User: What surface does this minibinder cover on its target, a flagellar brake protein from Methylomarinovum?

Target: MLKSLQQNETVISLYFPDRPDKEYASSVFEVGRGTLLLDQVSDSEGHEALLARRKFRAMSKYKGVTVTFDCHLAGLQEDGDGVRYQVAFPERVFYPQLRETFRLKIHDLQIPIHIRGHSPDGAGETVAGQVDDIGYNGVGFILESNLFIRKLDVLRYCVIRLGEDRNLTFDLRVCNVRAIVKGRRYRIGGKFVNLSGRNAALIRREVTRFQRLLRQQEREGGSD

Starting binder: MTEKEKRRRRLKKFIGELEDSIQELENQLKYGDLSEEEREDTKEQIEAYKDQKENFENMLRKL

Co-folded model of the target and the binder:
Amino acid sequence: MLKSLQQNETVISLYFPDRPDKEYASSVFEVGRGTLLLDQVSDSEGHEALLARRKFRAMSKYKGVTVTFDCHLAGLQEDGDGVRYQVAFPERVFYPQLRETFRLKIHDLQIPIHIRGHSPDGAGETVAGQVDDIGYNGVGFILESNLFIRKLDVLRYCVIRLGEDRNLTFDLRVCNVRAIVKGRRYRIGGKFVNLSGRNAALIRREVTRFQRLLRQQEREGGSD
Amino acid sequence: MTEKEKRRRRLKKFIGELEDSIQELENQLKYGDLSEEEREDTKEQIEAYKDQKENFENMLRKL
């Protein structure tokens, strides 16, 4: 598997535990026995973070499936004006820290989400779904649609419509796809990617607003 | 190429890609070093992809 990543020059996503919402890109230069050589991250923030933290999670797509592993920076190899990262990794994943934050179940609020994807009728088709849950870092939603969606796909230009001209816009990396009703209804779980600071703040504000709303509903229901 | 022919081509492509994904996940179950949680997640993902594939196969049959 790892040698296939090298032969395909596969892009690898890098994550740090203290920055779960930030993704940096690299690629596999060479695969060794229990080691990887990765190209230098072009983003200077990502490069400095890797040098400072020395531990990170690598994530890649292999034949439409997620491959993740926790990595340790073991050294640097000089390459002209830059470096390559000599990376050691365990044979087993220690921190499948796909992050865990609470998700508010808001299915009953009937919040629409608009998604673009590939279908038998073409690319870029927009369809509507319903938000199932939401948190600071991601969203789950339900579709009754014939979209071709797989884990690790990035759904661009997603929009959650909150009413009163309030919209949340984002790109979403698919983390899971589940059939709820075979052939008809699917639940898609995903993580926000490419968030601007403004959009991240808007999402946090609206999640907090939902949390408050749900607490009010619990008090009213709990007074039975 | 007609719209019907384009749809047929896309459906065949989607089915083939799902077959590849299912095979890789099944290989991970058989030969991979997966935790108990990872095994259950992988089985669930295989089930979802098989369902998508069957749906597209039914659509292809009706063309």

Model: Two helices of the 63-residue binder lie across a patch of loops and strands. Helix 1 covers the target's His118 to Gly122, along with Phe148 and Arg150. Helix 2 shares part of that surface and extends over the target's Asn146, Val177 to Ala179, and Tyr186. All structures and binding effects described here are computed, and none has been tested by experiment.

User: What does R7L do in helix 1?

Model: The variant is predicted to bind much more weakly. The binder's Arg7 rests against the target's Pro120 and forms a salt bridge with Asp121. Leucine cannot make that charge pair, which may be why no reliable bound arrangement emerges. The starting design remains the parent, the best design so far and the basis for further edits.

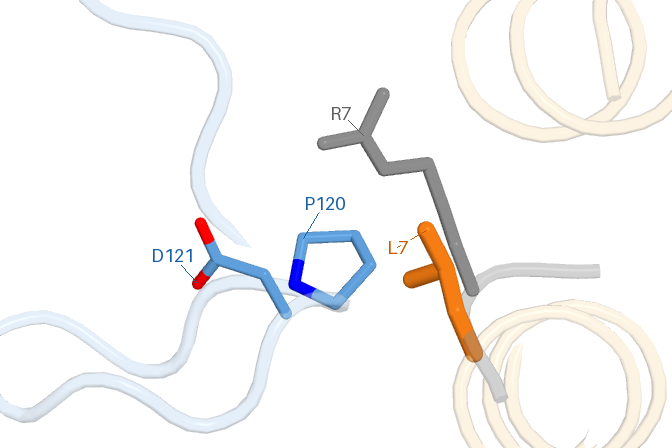
R7L is shown near Pro120 and Asp121, with the old side chain gray, the new one orange and target residues blue. Here and below, any dashes link polar atoms that lie close in one sampled model; some don't hold up in repeat predictions, and the text doesn't count them.

User: What about F56L in helix 2?

Model: Predicted binding is greatly reduced. The binder's Phe56 contacts the target's Pro120, Asn146 and Phe148, and with leucine the binder's placement becomes uncertain. Leucine is hydrophobic too, but probably lacks the breadth to span these loops.

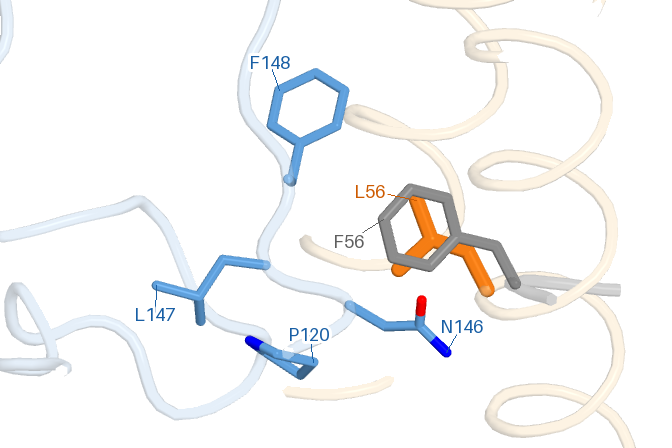
F56L is shown with target Pro120, Asn146, Leu147 and Phe148.

User: And E44L, on the same helix?

Model: Predicted affinity is higher, so this variant becomes the parent. The binder's Glu44 forms a salt bridge with the target's Arg178, whereas Leu44 packs against that arginine. Meanwhile, the binder's Asp41 gains a salt bridge to Arg178, and its Gln45 gains a hydrogen bond. Leucine plausibly adds nonpolar contact while its neighbors take over the polar role.

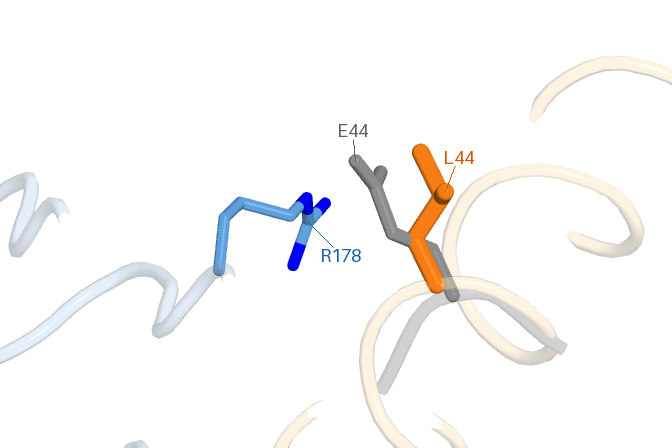
E44L is shown beside target Arg178.

User: How does F14K fare in helix 1?

Model: The predicted effect is strongly negative. The binder's Phe14 nestles among the target's His118, Ser119, Pro120 and Phe148. Lysine yields no dependable complex, probably because a flexible, charged chain is a poor substitute for a ring in this sheltered spot.

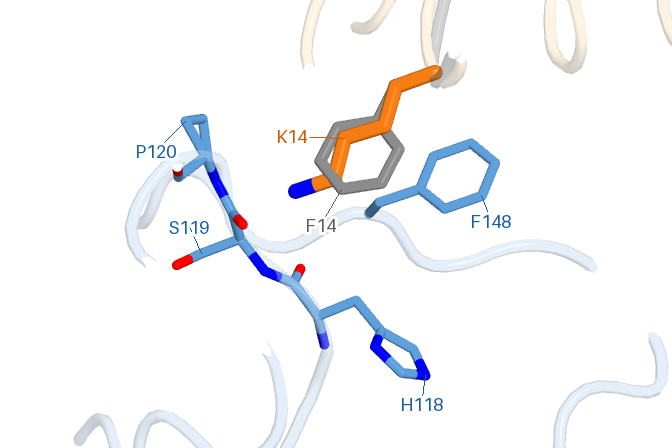
F14K is overlaid on the parent's pose with target His118, Ser119, Pro120 and Phe148.

User: What happens with R7K?

Model: This variant is predicted to bind more tightly, and the edit is carried forward. Like arginine, the binder's Lys7 touches the target's Pro120 and pairs with Asp121. Together with the leucine result, this suggests that positive charge matters here, though the contacts don't explain lysine's advantage.

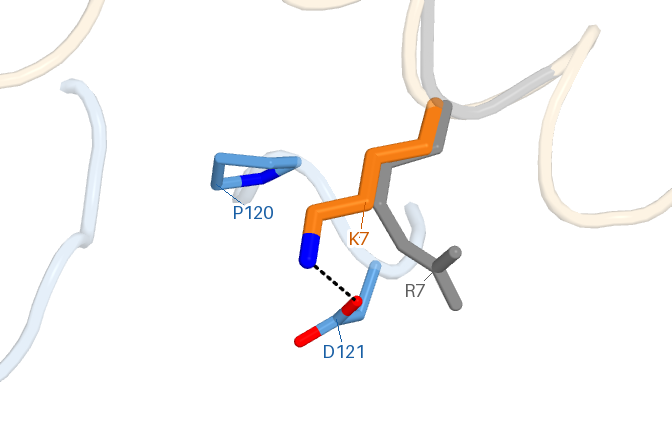
R7K is shown with target Pro120 and Asp121.

User: What does L44F do?

Model: Predicted affinity is much lower. The binder's Phe44 still lies against the target's Arg178, but binder Gln45 loses its hydrogen bond to that arginine, and binder Asn55 loses contact with target Gly183. The bulkier ring may disturb how helix 2 sits. Leu44 stays.

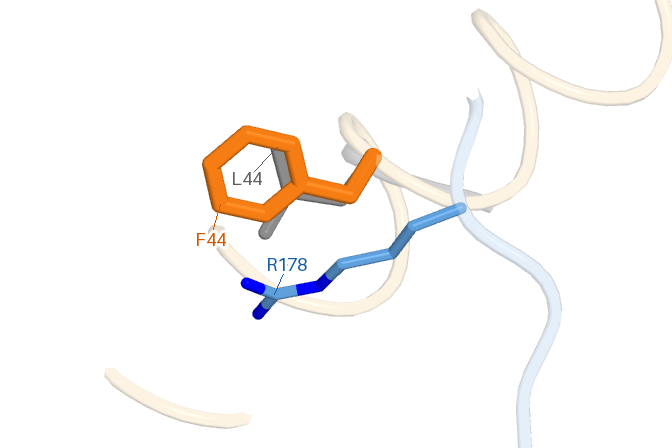
L44F is shown beside target Arg178.

User: And F14K on the parent that carries Lys7?

Model: Again, predicted binding is sharply reduced. Without the binder's Phe14 ring against the target's Pro120 and Phe148, the complex cannot be modeled with confidence. The change at binder position 7 does not compensate.

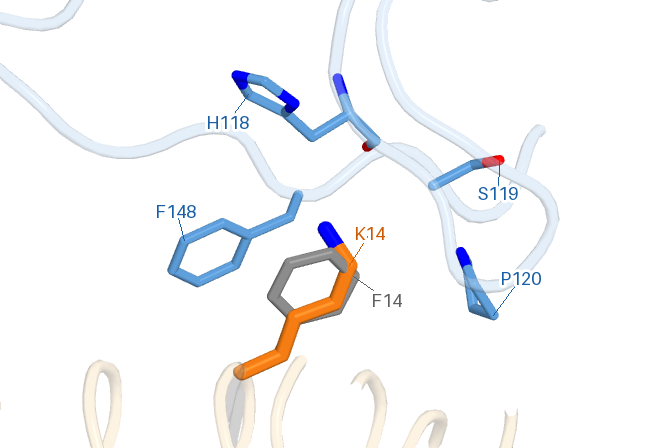
F14K is overlaid on the parent's pose near target His118, Ser119, Pro120 and Phe148.

User: What about A48D+N55F, both in helix 2?

Model: The pair has a large negative predicted effect. In the parent, Ala48 fits against the target's Val177 and Arg178, while binder Asn55 hydrogen-bonds to target Asn146 and touches Gly183. The variant has no well-defined placement. Aspartate may crowd a close fit, and phenylalanine cannot make a side-chain hydrogen bond, but neither edit can be blamed alone.

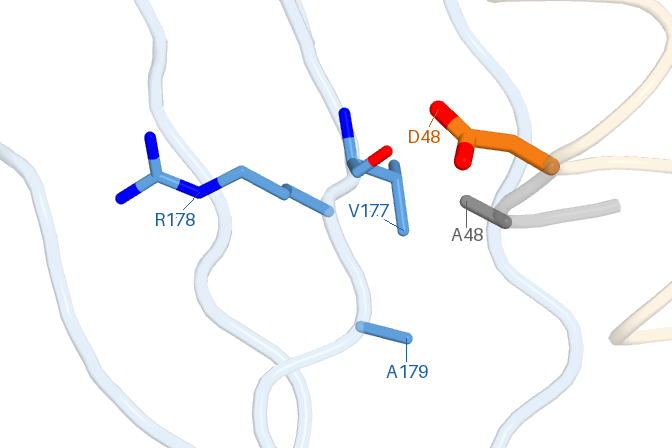
A48D is shown with target Val177, Arg178 and Ala179.

User: How does L18E in helix 1 compare?

Model: It is predicted to bind far more weakly than the parent. The binder's Leu18 sits against the target's Phe148 and Arg150, and glutamate leaves the binding mode unresolved. Burying a carboxylate beside the aromatic ring probably costs more than the nearby arginine can repay.

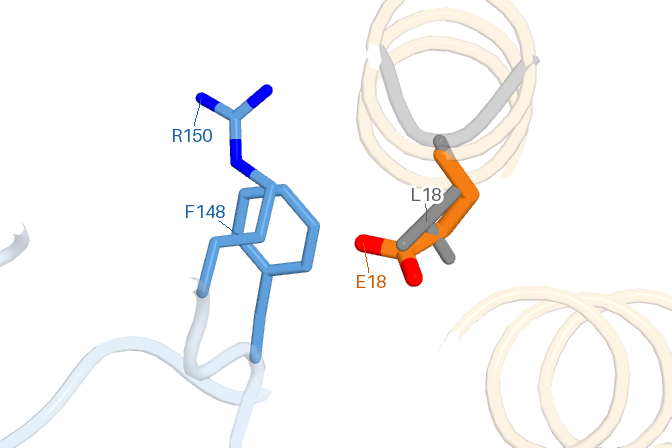
L18E is overlaid on the parent's pose with target Phe148 and Arg150.

User: And L11P+F14Q?

Model: Predicted affinity is far lower, with no trustworthy bound structure. The binder's Leu11 and Phe14 both contact the target's Pro120 in the parent. Proline could distort helix 1, and glutamine removes an aromatic surface, but their separate effects are unknown.

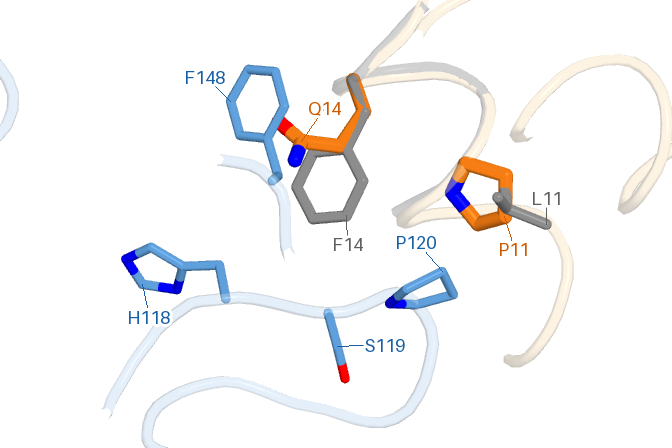
L11P+F14Q is overlaid on the parent's pose with target His118, Ser119, Pro120 and Phe148.

User: What does D41S do in helix 2?

Model: Predicted binding is reduced. Where the binder's Asp41 forms a salt bridge with the target's Arg178, serine only grazes it, and binder Gln45 also loses its hydrogen bond there. A small, neutral side chain seems less able to hold the arginine in place.

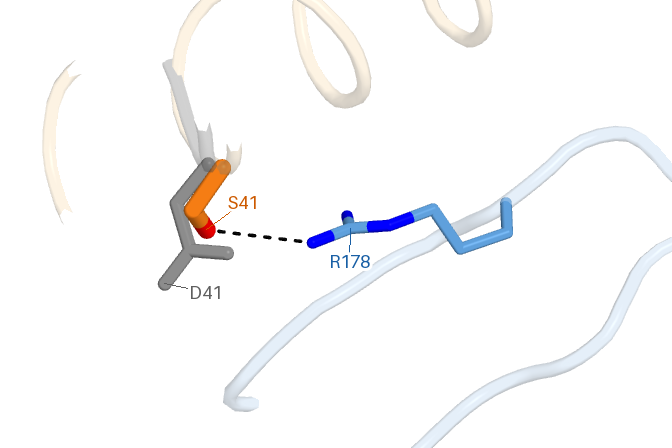
D41S is shown beside target Arg178.

User: What about F14P?

Model: The predicted effect is strongly negative, and the binder's position is uncertain. Proline removes the ring that meets the target's His118 to Pro120 and Phe148, and may also bend the helix. As with lysine, lost aromatic packing is a likely cause.

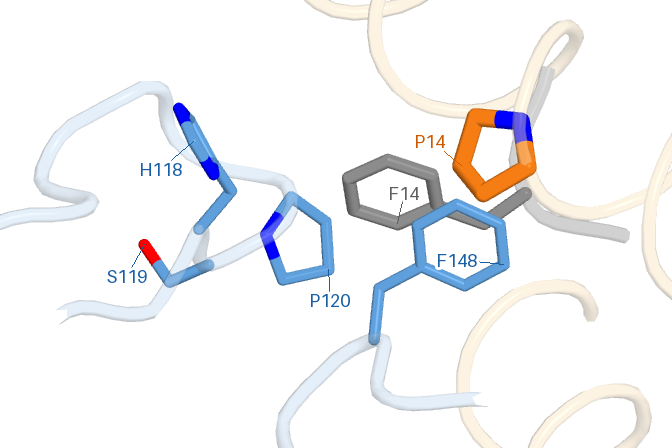
F14P is shown with target His118, Ser119, Pro120 and Phe148.

User: How does Y49W fare in helix 2?

Model: The variant is predicted to bind much more weakly. The binder's Tyr49 lies against the target's Arg150 and hydrogen-bonds to the backbone of Lys151. Tryptophan gives no convincing complex, perhaps because its larger ring, which has no hydroxyl, cannot reproduce that geometry.

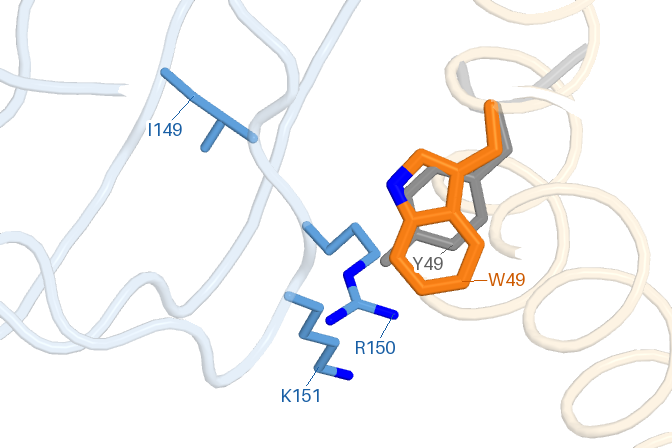
Y49W is shown with target Ile149, Arg150 and Lys151.

User: And D41Q+E54L, on that same helix?

Model: Predicted affinity is lower. At binder position 41, the salt bridge to the target's Arg178 becomes a hydrogen bond. At position 54, glutamate's salt bridge to target Lys182 disappears, and leucine finds no consistent contact. Either lost charge pair could contribute.

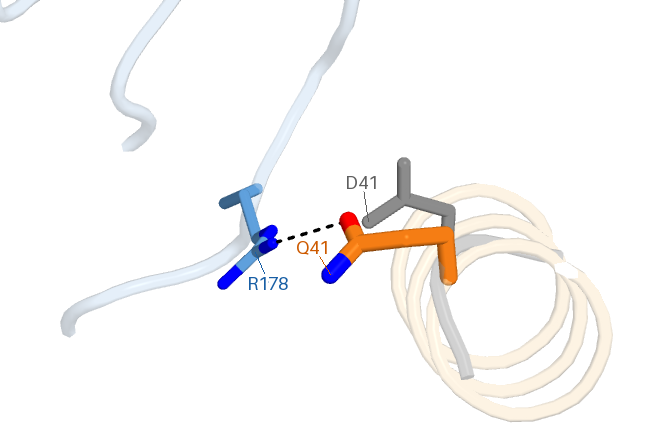
D41Q is shown beside target Arg178.

User: How does F56Q compare with the parent?

Model: Predicted binding is greatly reduced. The binder's Phe56 ring lies against the target's Pro120, Asn146 and Phe148, and with glutamine the binder cannot be placed reliably. Since polar glutamine and nonpolar leucine both fare poorly, this spot probably calls for a broad aromatic surface.

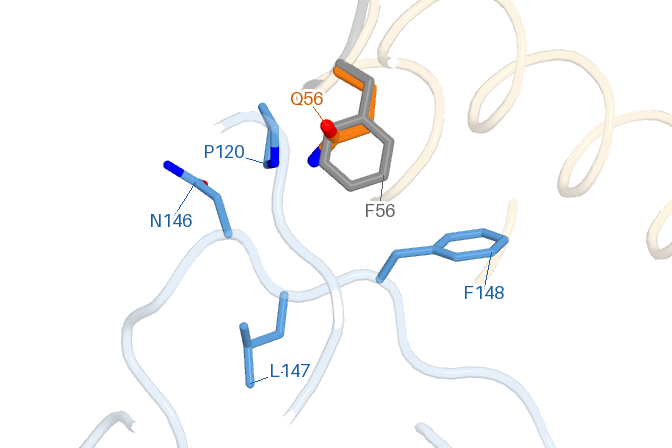
F56Q is overlaid on the parent's pose with target Pro120, Asn146, Leu147 and Phe148.

User: What happens with E17L+Q52M, one edit in each helix?

Model: Predicted binding is improved, and both edits join the parent. The binder's Leu17 gives up glutamate's salt bridge to the target's Arg150, but keeps the backbone hydrogen bond to it and the contact with Phe148. Binder Met52 trades glutamine's hydrogen bond to the backbone of target Ile149 for packing against Phe148 and Ile149, while still touching Tyr186. Elsewhere, binder Glu24 gains contact with target Lys63, and binder Arg10 loses contact with target Asp121. Broader hydrophobic packing may explain the gain, though the edits act together here.

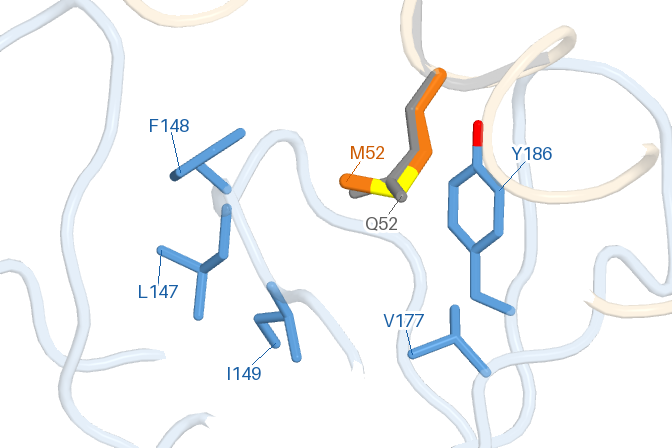
Q52M is shown with the old binder overlaid on the new pose, near target Leu147, Phe148, Ile149, Val177 and Tyr186.

User: What does L17Q do?

Model: Predicted binding is essentially unchanged, and the parent keeps Leu17. The binder's Gln17 makes the same contact with the target's Phe148 and the same backbone hydrogen bond to Arg150. This position apparently does not require a hydrophobic side chain.

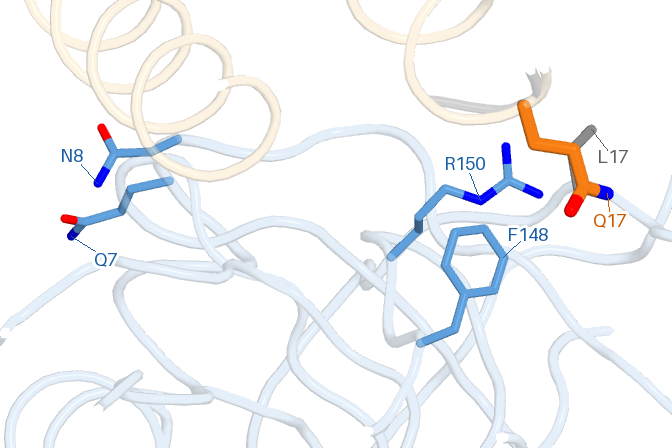
L17Q is shown with target Gln7, Asn8, Phe148 and Arg150.

User: What about D41W?

Model: The predicted effect is negative. The binder's Trp41 leans on the target's Asn176 instead of pairing with Arg178. Binder Leu44 also loses contact with that arginine, as does binder Glu24 with target Lys63. Like the other variants at position 41, this one suggests that the negative charge is useful.

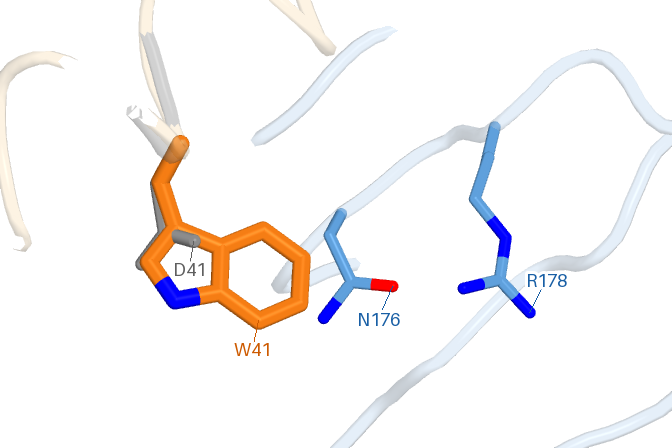
D41W is shown with target Asn176 and Arg178.

User: Which design comes out best overall?

Model: The design carrying R7K+E17L+E44L+Q52M does. It is predicted to bind much more tightly than the starting binder, and its interface is modeled with confidence.

Final binder: MTEKEKKRRRLKKFIGLLEDSIQELENQLKYGDLSEEEREDTKLQIEAYKDMKENFENMLRKL

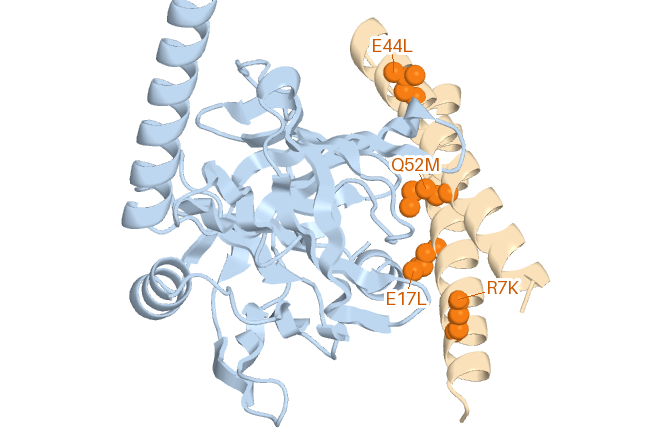
The final complex is shown with the target pale blue, the binder pale orange and the side chains that differ from the start as orange spheres.

User: What does this target want from a binder?

Model: The predictions favor a hydrophobic center over the target's Pro120 and Phe148, built from the binder's Phe14, Phe56 and Leu18. Beside it, they favor tyrosine at binder position 49, which can both pack against target Arg150 and reach the Lys151 backbone. Binder Met52 is favored in combination with leucine or glutamine at position 17.

Around that center, the predictions favor complementary charges: a positive residue at binder position 7, preferably lysine, for target Asp121, and aspartate at binder position 41 for target Arg178, with binder Leu44 packed alongside.

They disfavor charged or smaller replacements in the hydrophobic center, proline at binder position 14, and loss of the charges at positions 7 and 41. They also disfavor the extra bulk of phenylalanine at position 44 and tryptophan at position 49. The binder's Leu11, Ala48, Glu54 and Asn55 are sensible to keep, though that evidence comes only from paired edits.